# Changing a minibinder against a bacterial PqqD family protein

The target is a bacterial PqqD family protein.

Target sequence: MSRKSGIKKEDQGMKQITLDTIVRKNDDIFTGAIDNETVAMSIQSGKYYQLNKTGSRILALLDHPRSIRELCEAIQGNYKMDYDVCQNDILEFMQEMANKNLILTV

Starting binder: SAFREPSSRALREMLRLAAGKYREVFRRYGEPAPDIPDPKAREIDAELRAYERGEVDDERVRAFLAEKLPALKDFIFYLAEAQ

Predicted complex (target, then binder):
């Protein structure tokens, strides 16, 4: 594989989420629970989503701002998963949440 | 992905939450005598009842939400202008 393979520029959009990024819930969304899942609706975007059990648990951990590293550590305590796999999954999910304006970076 | 296509139960809850949000907006920004029913919230209530009776399907409710949620910003703007 070439060292230059996949050169890509992001010249706009949300800041890239890393393990040291601190995130918080966007106060402009409103949510409801369905069993262990979450429905979320944004006034700003007018869009709506359903989060599964895992996404709902992560969102619940944001009762105050937390780093992605802290989220991974909290989830790892509830799962017996490969730590690196957990981090990548959570990073991808949190990037999706930020792109949808469901969370904000601090 | 932790995101999933909204289920029928999720659509029902979204209708209930949306109606509640329209009522909240009307109470906050509406006219000084807010004893008049919330016409926008009542539209959503009617859709919810029709959905619960099986008279409209998931696809209709998705289209309805896609209309009503973005319109919430316009509704807030309209009520604020009337002040």
């Amino acid at each position: 594989m070439s060292r230059k393979s996949g050169i890509k520029k992001e010249d706009q959009g949300m800041k890239q989420i890393t393990l040291d990024t601190i995130v918080r819930k966007n106060d402009d969304i409103f949510t409801g629970a369905i069993d262990n899942e979450t429905v979320a609706m944004s006034i700003q975007s007018g869009k709506y989503y359903q989060l599964n059990k895992t996404g709902s648990r992560i969102l619940a951990l944001l009762d105050h701002p937390r780093s992605i590293r802290e989220l991974c550590e909290a989830i790892q305590g509830n799962y017996k998963m490969d730590y690196d796999v957990c981090q990548n999954d959570i990073l991808e999910f949190m990037q999706e949440m930020a792109n949808k304006n469901l969370i904000l970076t601090v | 992905s932790a995101f999933r296509e909204p289920s029928s139960r999720a659509l029902r809850e979204m209708l209930r939450l949306a109606a509640g949000k329209y009522r909240e907006v009307f109470r906050r920004y509406g006219e000084p005598a807010p004893d008049i029913p919330d016409p926008k919230a009542r539209e959503i209530d009617a859709e919810l009842r029709a959905y619960e009776r099986g008279e409209v399907d998931d696809e209709r409710v998705r289209a309805f939400l896609a209309e009503k949620l973005p319109a919430l910003k316009d509704f807030i703007f309209y009520l604020a202008e009337a002040q």

All structures and binding outcomes here come from computation, not from experiment.

## Trial 1: R4K

Arg4, in the binder's N-terminal loop, forms a salt bridge with target Glu37 and a backbone hydrogen bond with Gln50. With lysine there, the design ranks about the same. Lys4 keeps both interactions and also touches Asn52, so either positive side chain seems to serve. The starting design remains the template, the best design so far.

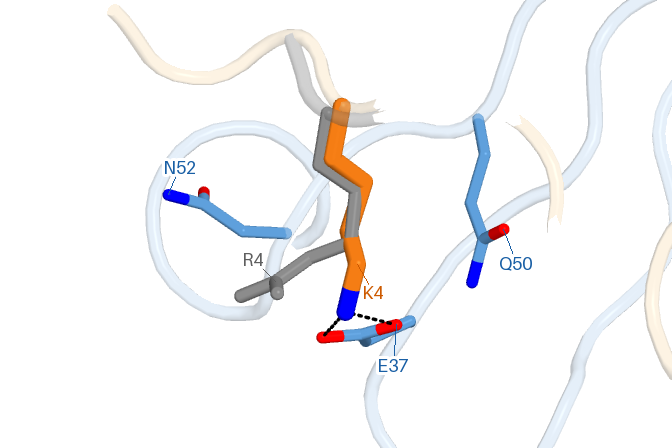
R4K beside Glu37, Gln50 and Asn52, with the old side chain gray, the new one orange and target residues blue. Here and below, any dashes link polar atoms that lie close in one sampled model; a bond that most other predictions lack is treated as absent in the text.

## Trial 2: A10E and L72E

Ala10 in the binder's first helix touches target Gln50, while Leu72 in its third rests against Ile43. The double change ranks far lower. No reliable pose emerges, so the new contacts are unknown. Putting charges into nonpolar packing positions is a plausible cause, though either change could be responsible.

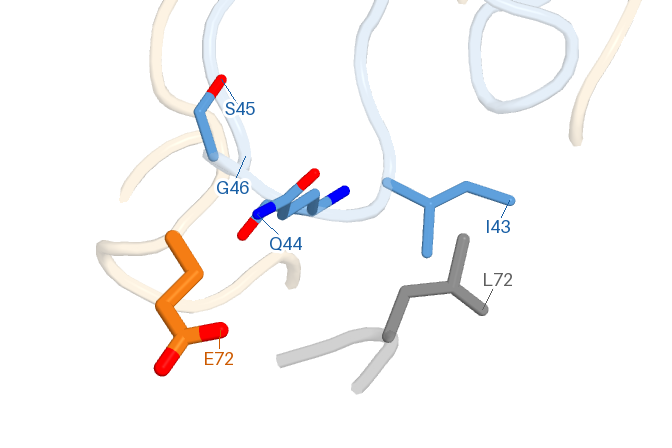
L72E laid onto the template's pose, near target Ile43, Gln44 and Gly46.

## Trial 3: A2F and R4K

Binder Ala2 touches target Phe93 and shares a backbone hydrogen bond with Asn52; Arg4 pairs with Glu37. Together, the changes are predicted to improve binding.

Phe2 keeps the backbone bond and extends its packing to target Asn52, Thr54, Gly55, Ile58, Asp89 and Ile90. Lys4 holds the salt bridge, and binder Ser1 gains a hydrogen bond to Glu96. Since R4K alone made no real difference, the gain probably comes from the ring covering surface that alanine cannot reach. This design becomes the template.

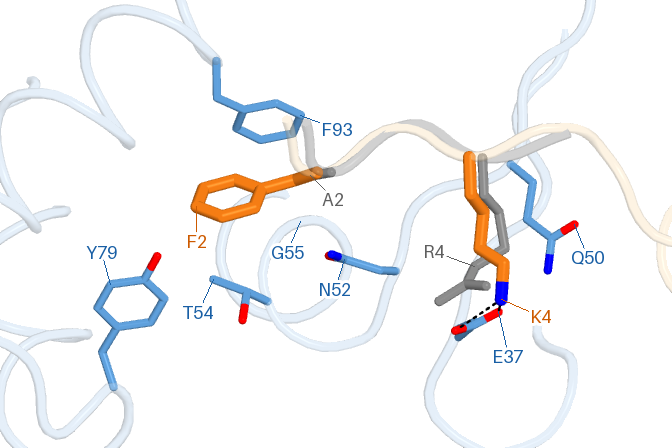
A2F and R4K with target Glu37, Asn52, Thr54, Gly55 and Phe93.

## Trial 4: E5H

Glu5, in the same binder loop, only grazes target Gln50. Histidine here ranks far below the template. It makes equally little contact, and the interface does not explain the drop.

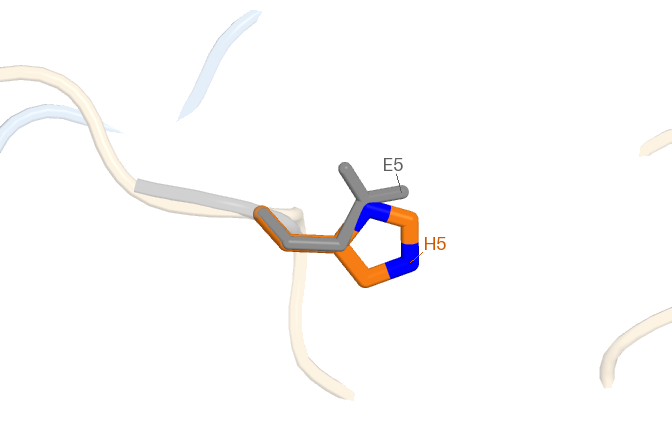
E5H, with no target residue close enough to draw.

## Trial 5: A10I

The binder's small Ala10 sits against target Gln50. Swapping in isoleucine is predicted to impair binding. Ile10 additionally reaches target Ile34, but binder Ser7 loses its hydrogen bond to Gln50, Ser1 its bond to Glu96, and Glu13 its contact with Val39. The branched side chain may nudge the helix out of place.

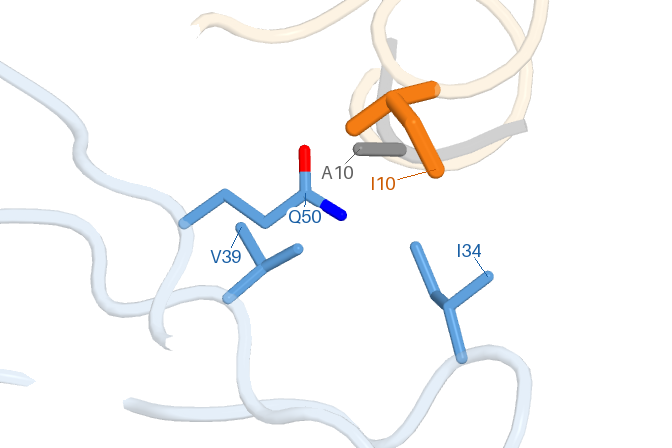
A10I among target Ile34, Val39 and Gln50.

## Trial 6: A10V and L17R

In the binder's first helix, Ala10 meets target Gln50 and Leu17 lies against Phe30 and Met41. This pair ranks much lower. Val10 behaves like isoleucine, with the same losses nearby. Arg17 leaves its hydrophobic partners to touch target Ile34 and hydrogen-bond to the Ala33 backbone. Both changes may contribute.

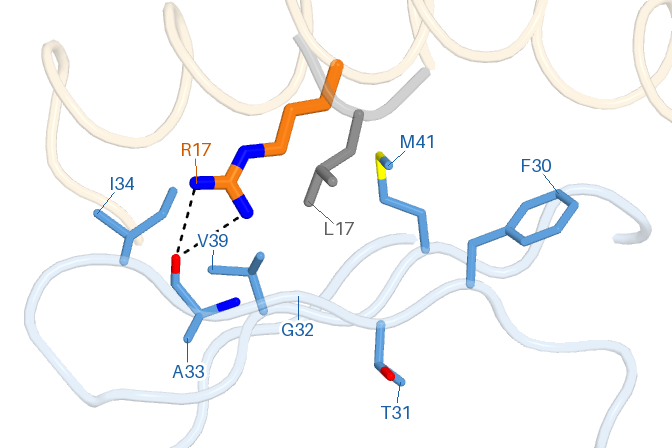
L17R near target Phe30, Ala33, Ile34 and Met41.

## Trial 7: K4N

The template's Lys4 forms a salt bridge with target Glu37 and touches Gln50 and Asn52. Asparagine ranks lower. It preserves the backbone bond to Gln50, but offers Glu37 only a neutral hydrogen bond and misses Asn52. Length and positive charge, shared by arginine and lysine, appear to matter.

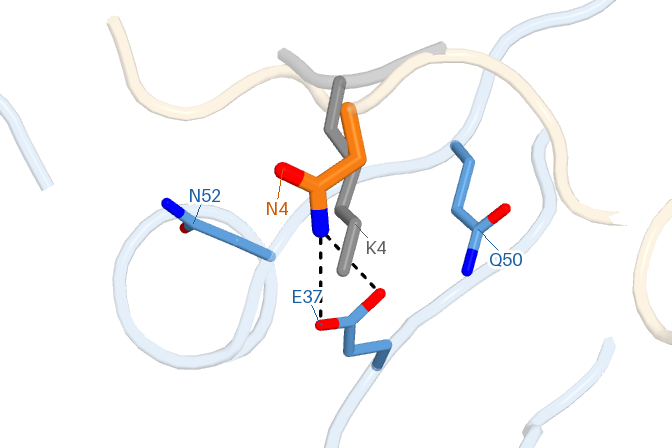
K4N with target Glu37, Gln50 and Asn52.

## Trial 8: K4H and L17Q

Binder Lys4 pairs with target Glu37, and Leu17 covers Phe30 and Met41. A large impairment of binding is predicted for the combination. His4 replaces the salt bridge with a hydrogen bond, while Gln17 turns toward target Gly32 and the Ala33 backbone. Losing a charge pair and hydrophobic packing together could explain it.

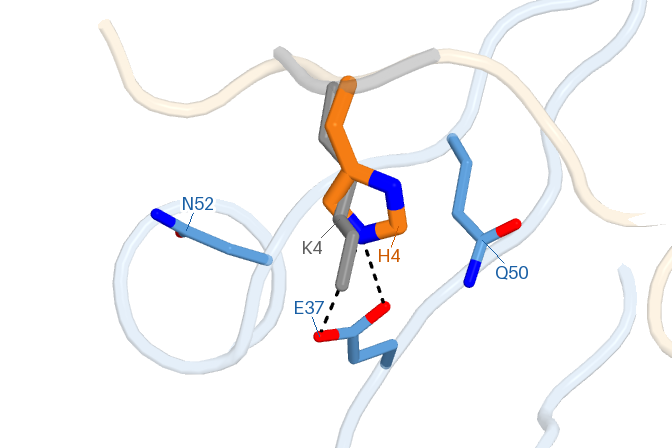
K4H beside target Glu37, Gln50 and Asn52.

## Trial 9: F2A and K73R

Binder Phe2 fills the space around target Gly55, Ile58 and Phe93. Lys73, in the third helix, touches Ile43 and hydrogen-bonds to the Gln44 backbone. The variant ranks below the template. Ala2 retains only the Phe93 contact and the Asn52 backbone bond, and Arg73 drops the bond to Gln44. This fits the ring's apparent value in trial 3, although K73R may share the cost.

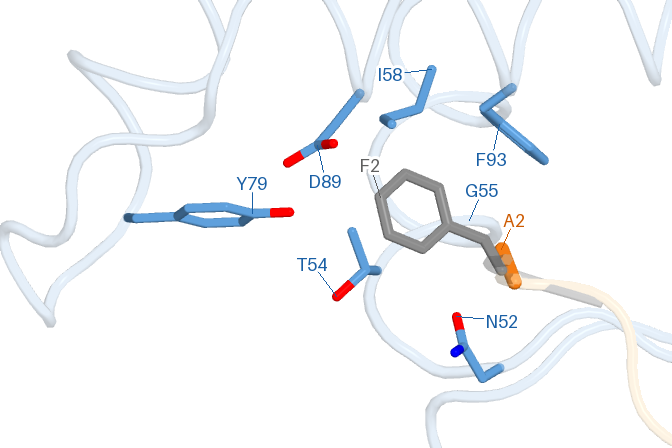
F2A facing target Asn52, Gly55, Ile58 and Phe93.

## Trial 10: L72F

In the template, Leu72 nestles against target Phe30 and Ile43. Phenylalanine is predicted to impair binding severely. The ring keeps Phe30 but loses Ile43, and binder Leu17 also parts from Phe30. Being hydrophobic is apparently not enough here; leucine's shape seems to fit better.

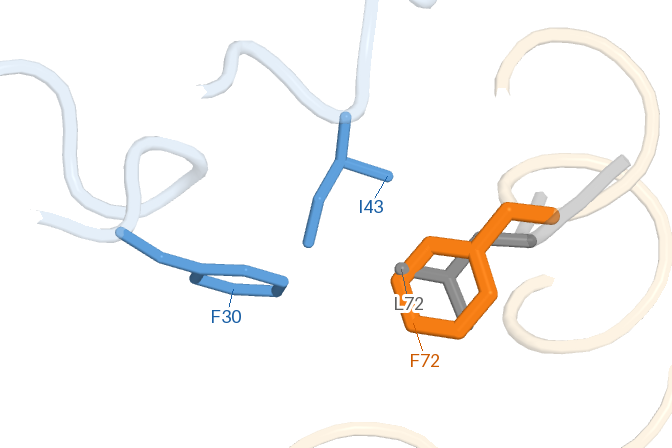
L72F next to target Phe30 and Ile43.

## Trial 11: L69A

Leu69, in the binder's third helix, spans target Met41, Gly46 and Tyr48. Trimming it to alanine ranks far lower. Only the Gly46 contact survives, probably leaving a gap over the hydrophobic methionine and tyrosine.

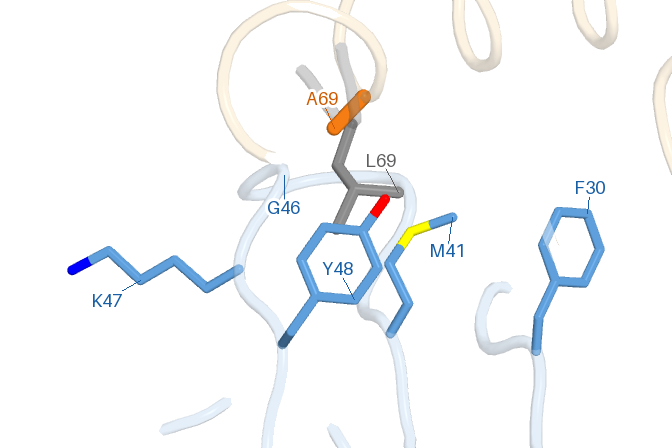
L69A opposite target Met41, Gly46 and Tyr48.

## Trial 12: S1K and K73L

The binder's Ser1 hydrogen-bonds to target Glu96, and its Lys73 to the Gln44 backbone. With both replaced, the design ranks much lower. Lys1 gains a salt bridge with target Asp89, but both original bonds vanish and binder Phe2 loses Ile58. Leu73 still touches Ile43 and Gln44. The new charge pair seemingly cannot offset losses at both sites.

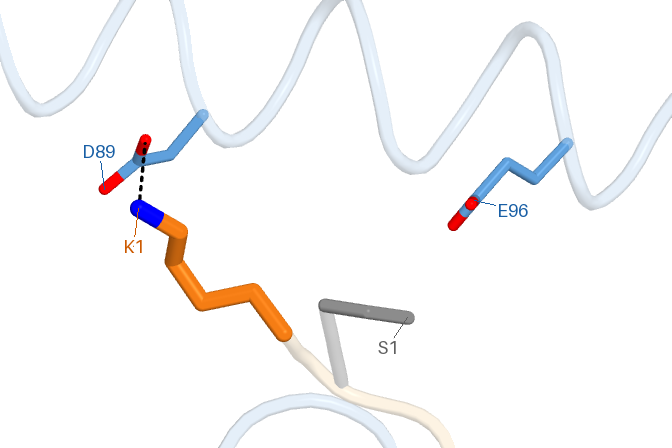
S1K with target Asp89 and Glu96.

## Trial 13: R62M

Arg62, in the binder's third helix, makes a hydrogen bond involving the backbone with target Tyr48. The prediction for methionine is greatly impaired binding. Met62 has no lasting target contact, while binder Leu65 loses Tyr48 and Leu17 loses Met41. Arginine may help hold the surrounding packing in position.

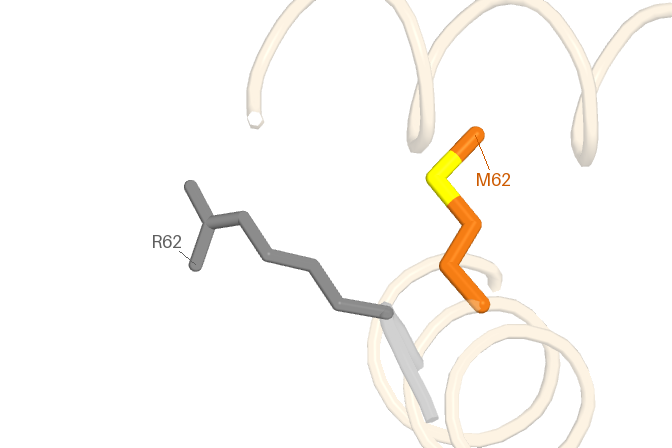
R62M with the old binder laid onto the new pose and no target residue near enough to draw.

## Trial 14: A18Y and K21W

In the first helix, binder Ala18 brushes target Phe30 and Lys21 lies against it. The doubly aromatic variant ranks far lower. Trp21 touches Phe30 and Ile43, but Tyr18 hardly reaches Met41, and binder Leu17 loses Phe30. The added bulk may crowd this patch, though neither change is tested alone.

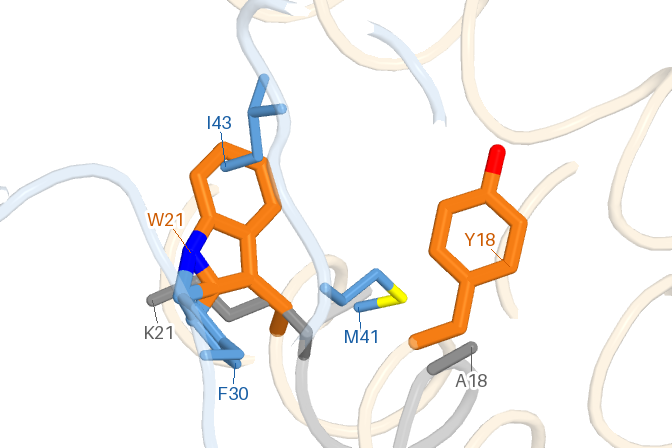
A18Y and K21W around target Phe30, Met41 and Ile43.

## Trial 15: F2H and L72Q

Binder Phe2 contacts the patch around target Ile58 and Phe93, and Leu72 contacts Phe30 and Ile43. These changes are predicted to impair binding sharply. His2 adds hydrogen bonds to Asn52 and Asp89 but loses Ile58 and Ile90, and Gln72 makes no stable contact. Polar bonds seem a poor trade for nonpolar packing, with each site's share unclear.

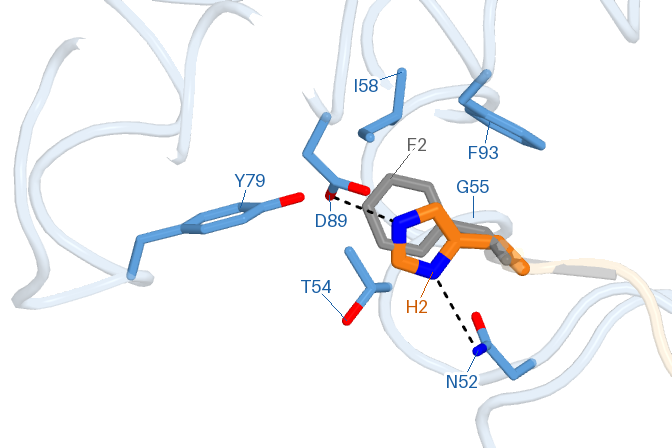
F2H among target Asn52, Ile58, Asp89 and Phe93.

## Trial 16: L65S

Leu65, in the binder's third helix, leans on target Tyr48. Serine ranks far below the template. It scarcely reaches the ring, and binder Leu17 loses Phe30 and Met41, suggesting that Leu65 supports packing beyond its own contact.

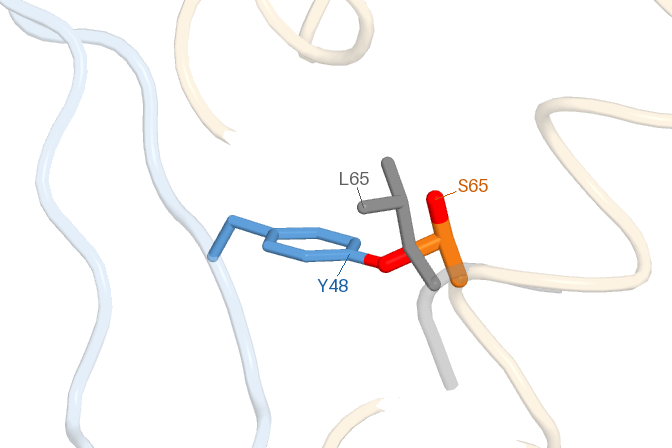
L65S facing target Tyr48.

## Trial 17: S1I and F3H

Binder Ser1 bonds to target Glu96, while Phe3 sits in a pocket formed by Tyr49, Leu51, Phe93, Glu96, Met97, Lys100 and Leu102. The resulting design ranks much lower. Ile1 moves to Asp89 and Asn52. His3 hydrogen-bonds to Glu96 but loses Met97, Lys100 and Leu102. A smaller, polar ring probably suits this largely hydrophobic pocket poorly, though S1I may also contribute.

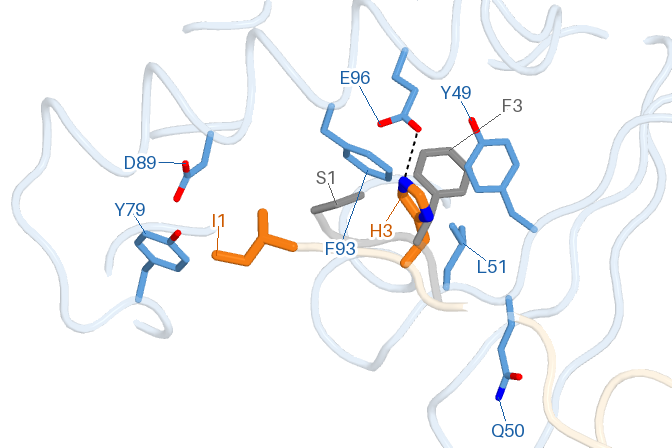
F3H and S1I near target Tyr49, Leu51, Asp89, Phe93 and Glu96.

## Trial 18: P70A

Pro70, within the binder's third helix, touches target Gly46. Alanine is predicted to improve binding. Ala70 makes little contact itself, but neighboring Leu69 now reaches target Phe30, while binder Glu13 loses Val39. Proline lacks the backbone NH that helices use for hydrogen bonding, so removing it may let the helix settle better. The change is carried forward.

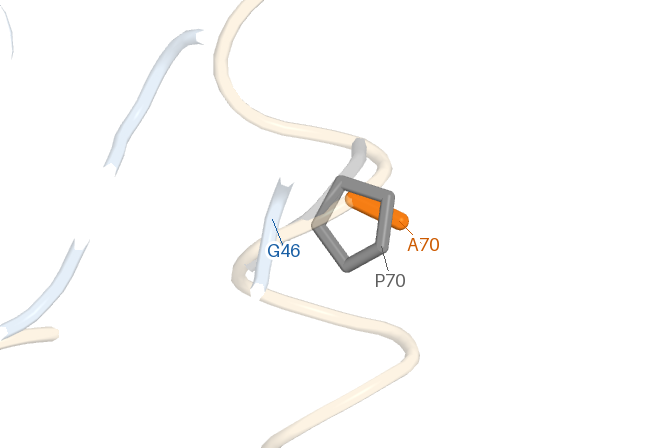
P70A beside target Gly46.

## The resulting design

The best design overall carries A2F, R4K and P70A. It ranks higher than the start, and its interface is predicted with confidence.

Final binder: SFFKEPSSRALREMLRLAAGKYREVFRRYGEPAPDIPDPKAREIDAELRAYERGEVDDERVRAFLAEKLAALKDFIFYLAEAQ

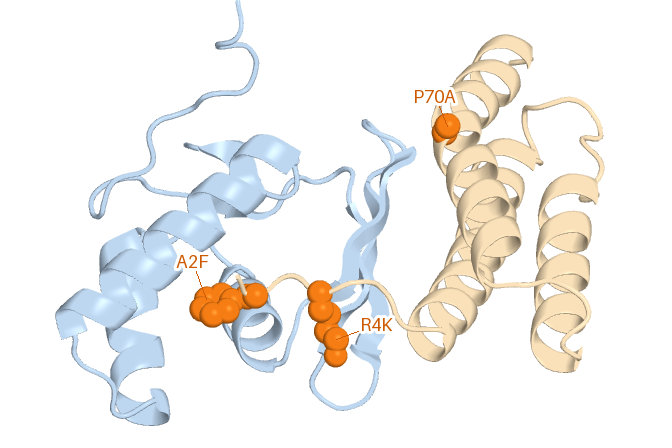
The final complex, with the target pale blue, the binder pale orange and the changed side chains as orange spheres.

## What this target wants from a binder

In the binder's N-terminal loop, the predictions favor phenylalanine at position 2, over target Gly55, Ile58 and Phe93, and at position 3, in the pocket around Leu51 and Met97. Position 4 does best with lysine or arginine for Glu37. Backbone hydrogen bonds to Asn52 and Gln50 anchor this stretch.

Along the helices, they favor binder leucines at 17, 65, 69 and 72, covering target Phe30, Met41, Ile43 and Tyr48. They also prefer arginine at 62 and alanine at 10 and 70. The evidence for positions 3 and 17 comes only from paired changes.

The predictions argue against shrinking those leucines or making them polar, adding bulk at 10 or 72, and removing the charge at 4. Glu5 is worth keeping over histidine, for reasons that remain unclear. Extra hydrogen bonds or salt bridges do not rescue designs that give up hydrophobic packing.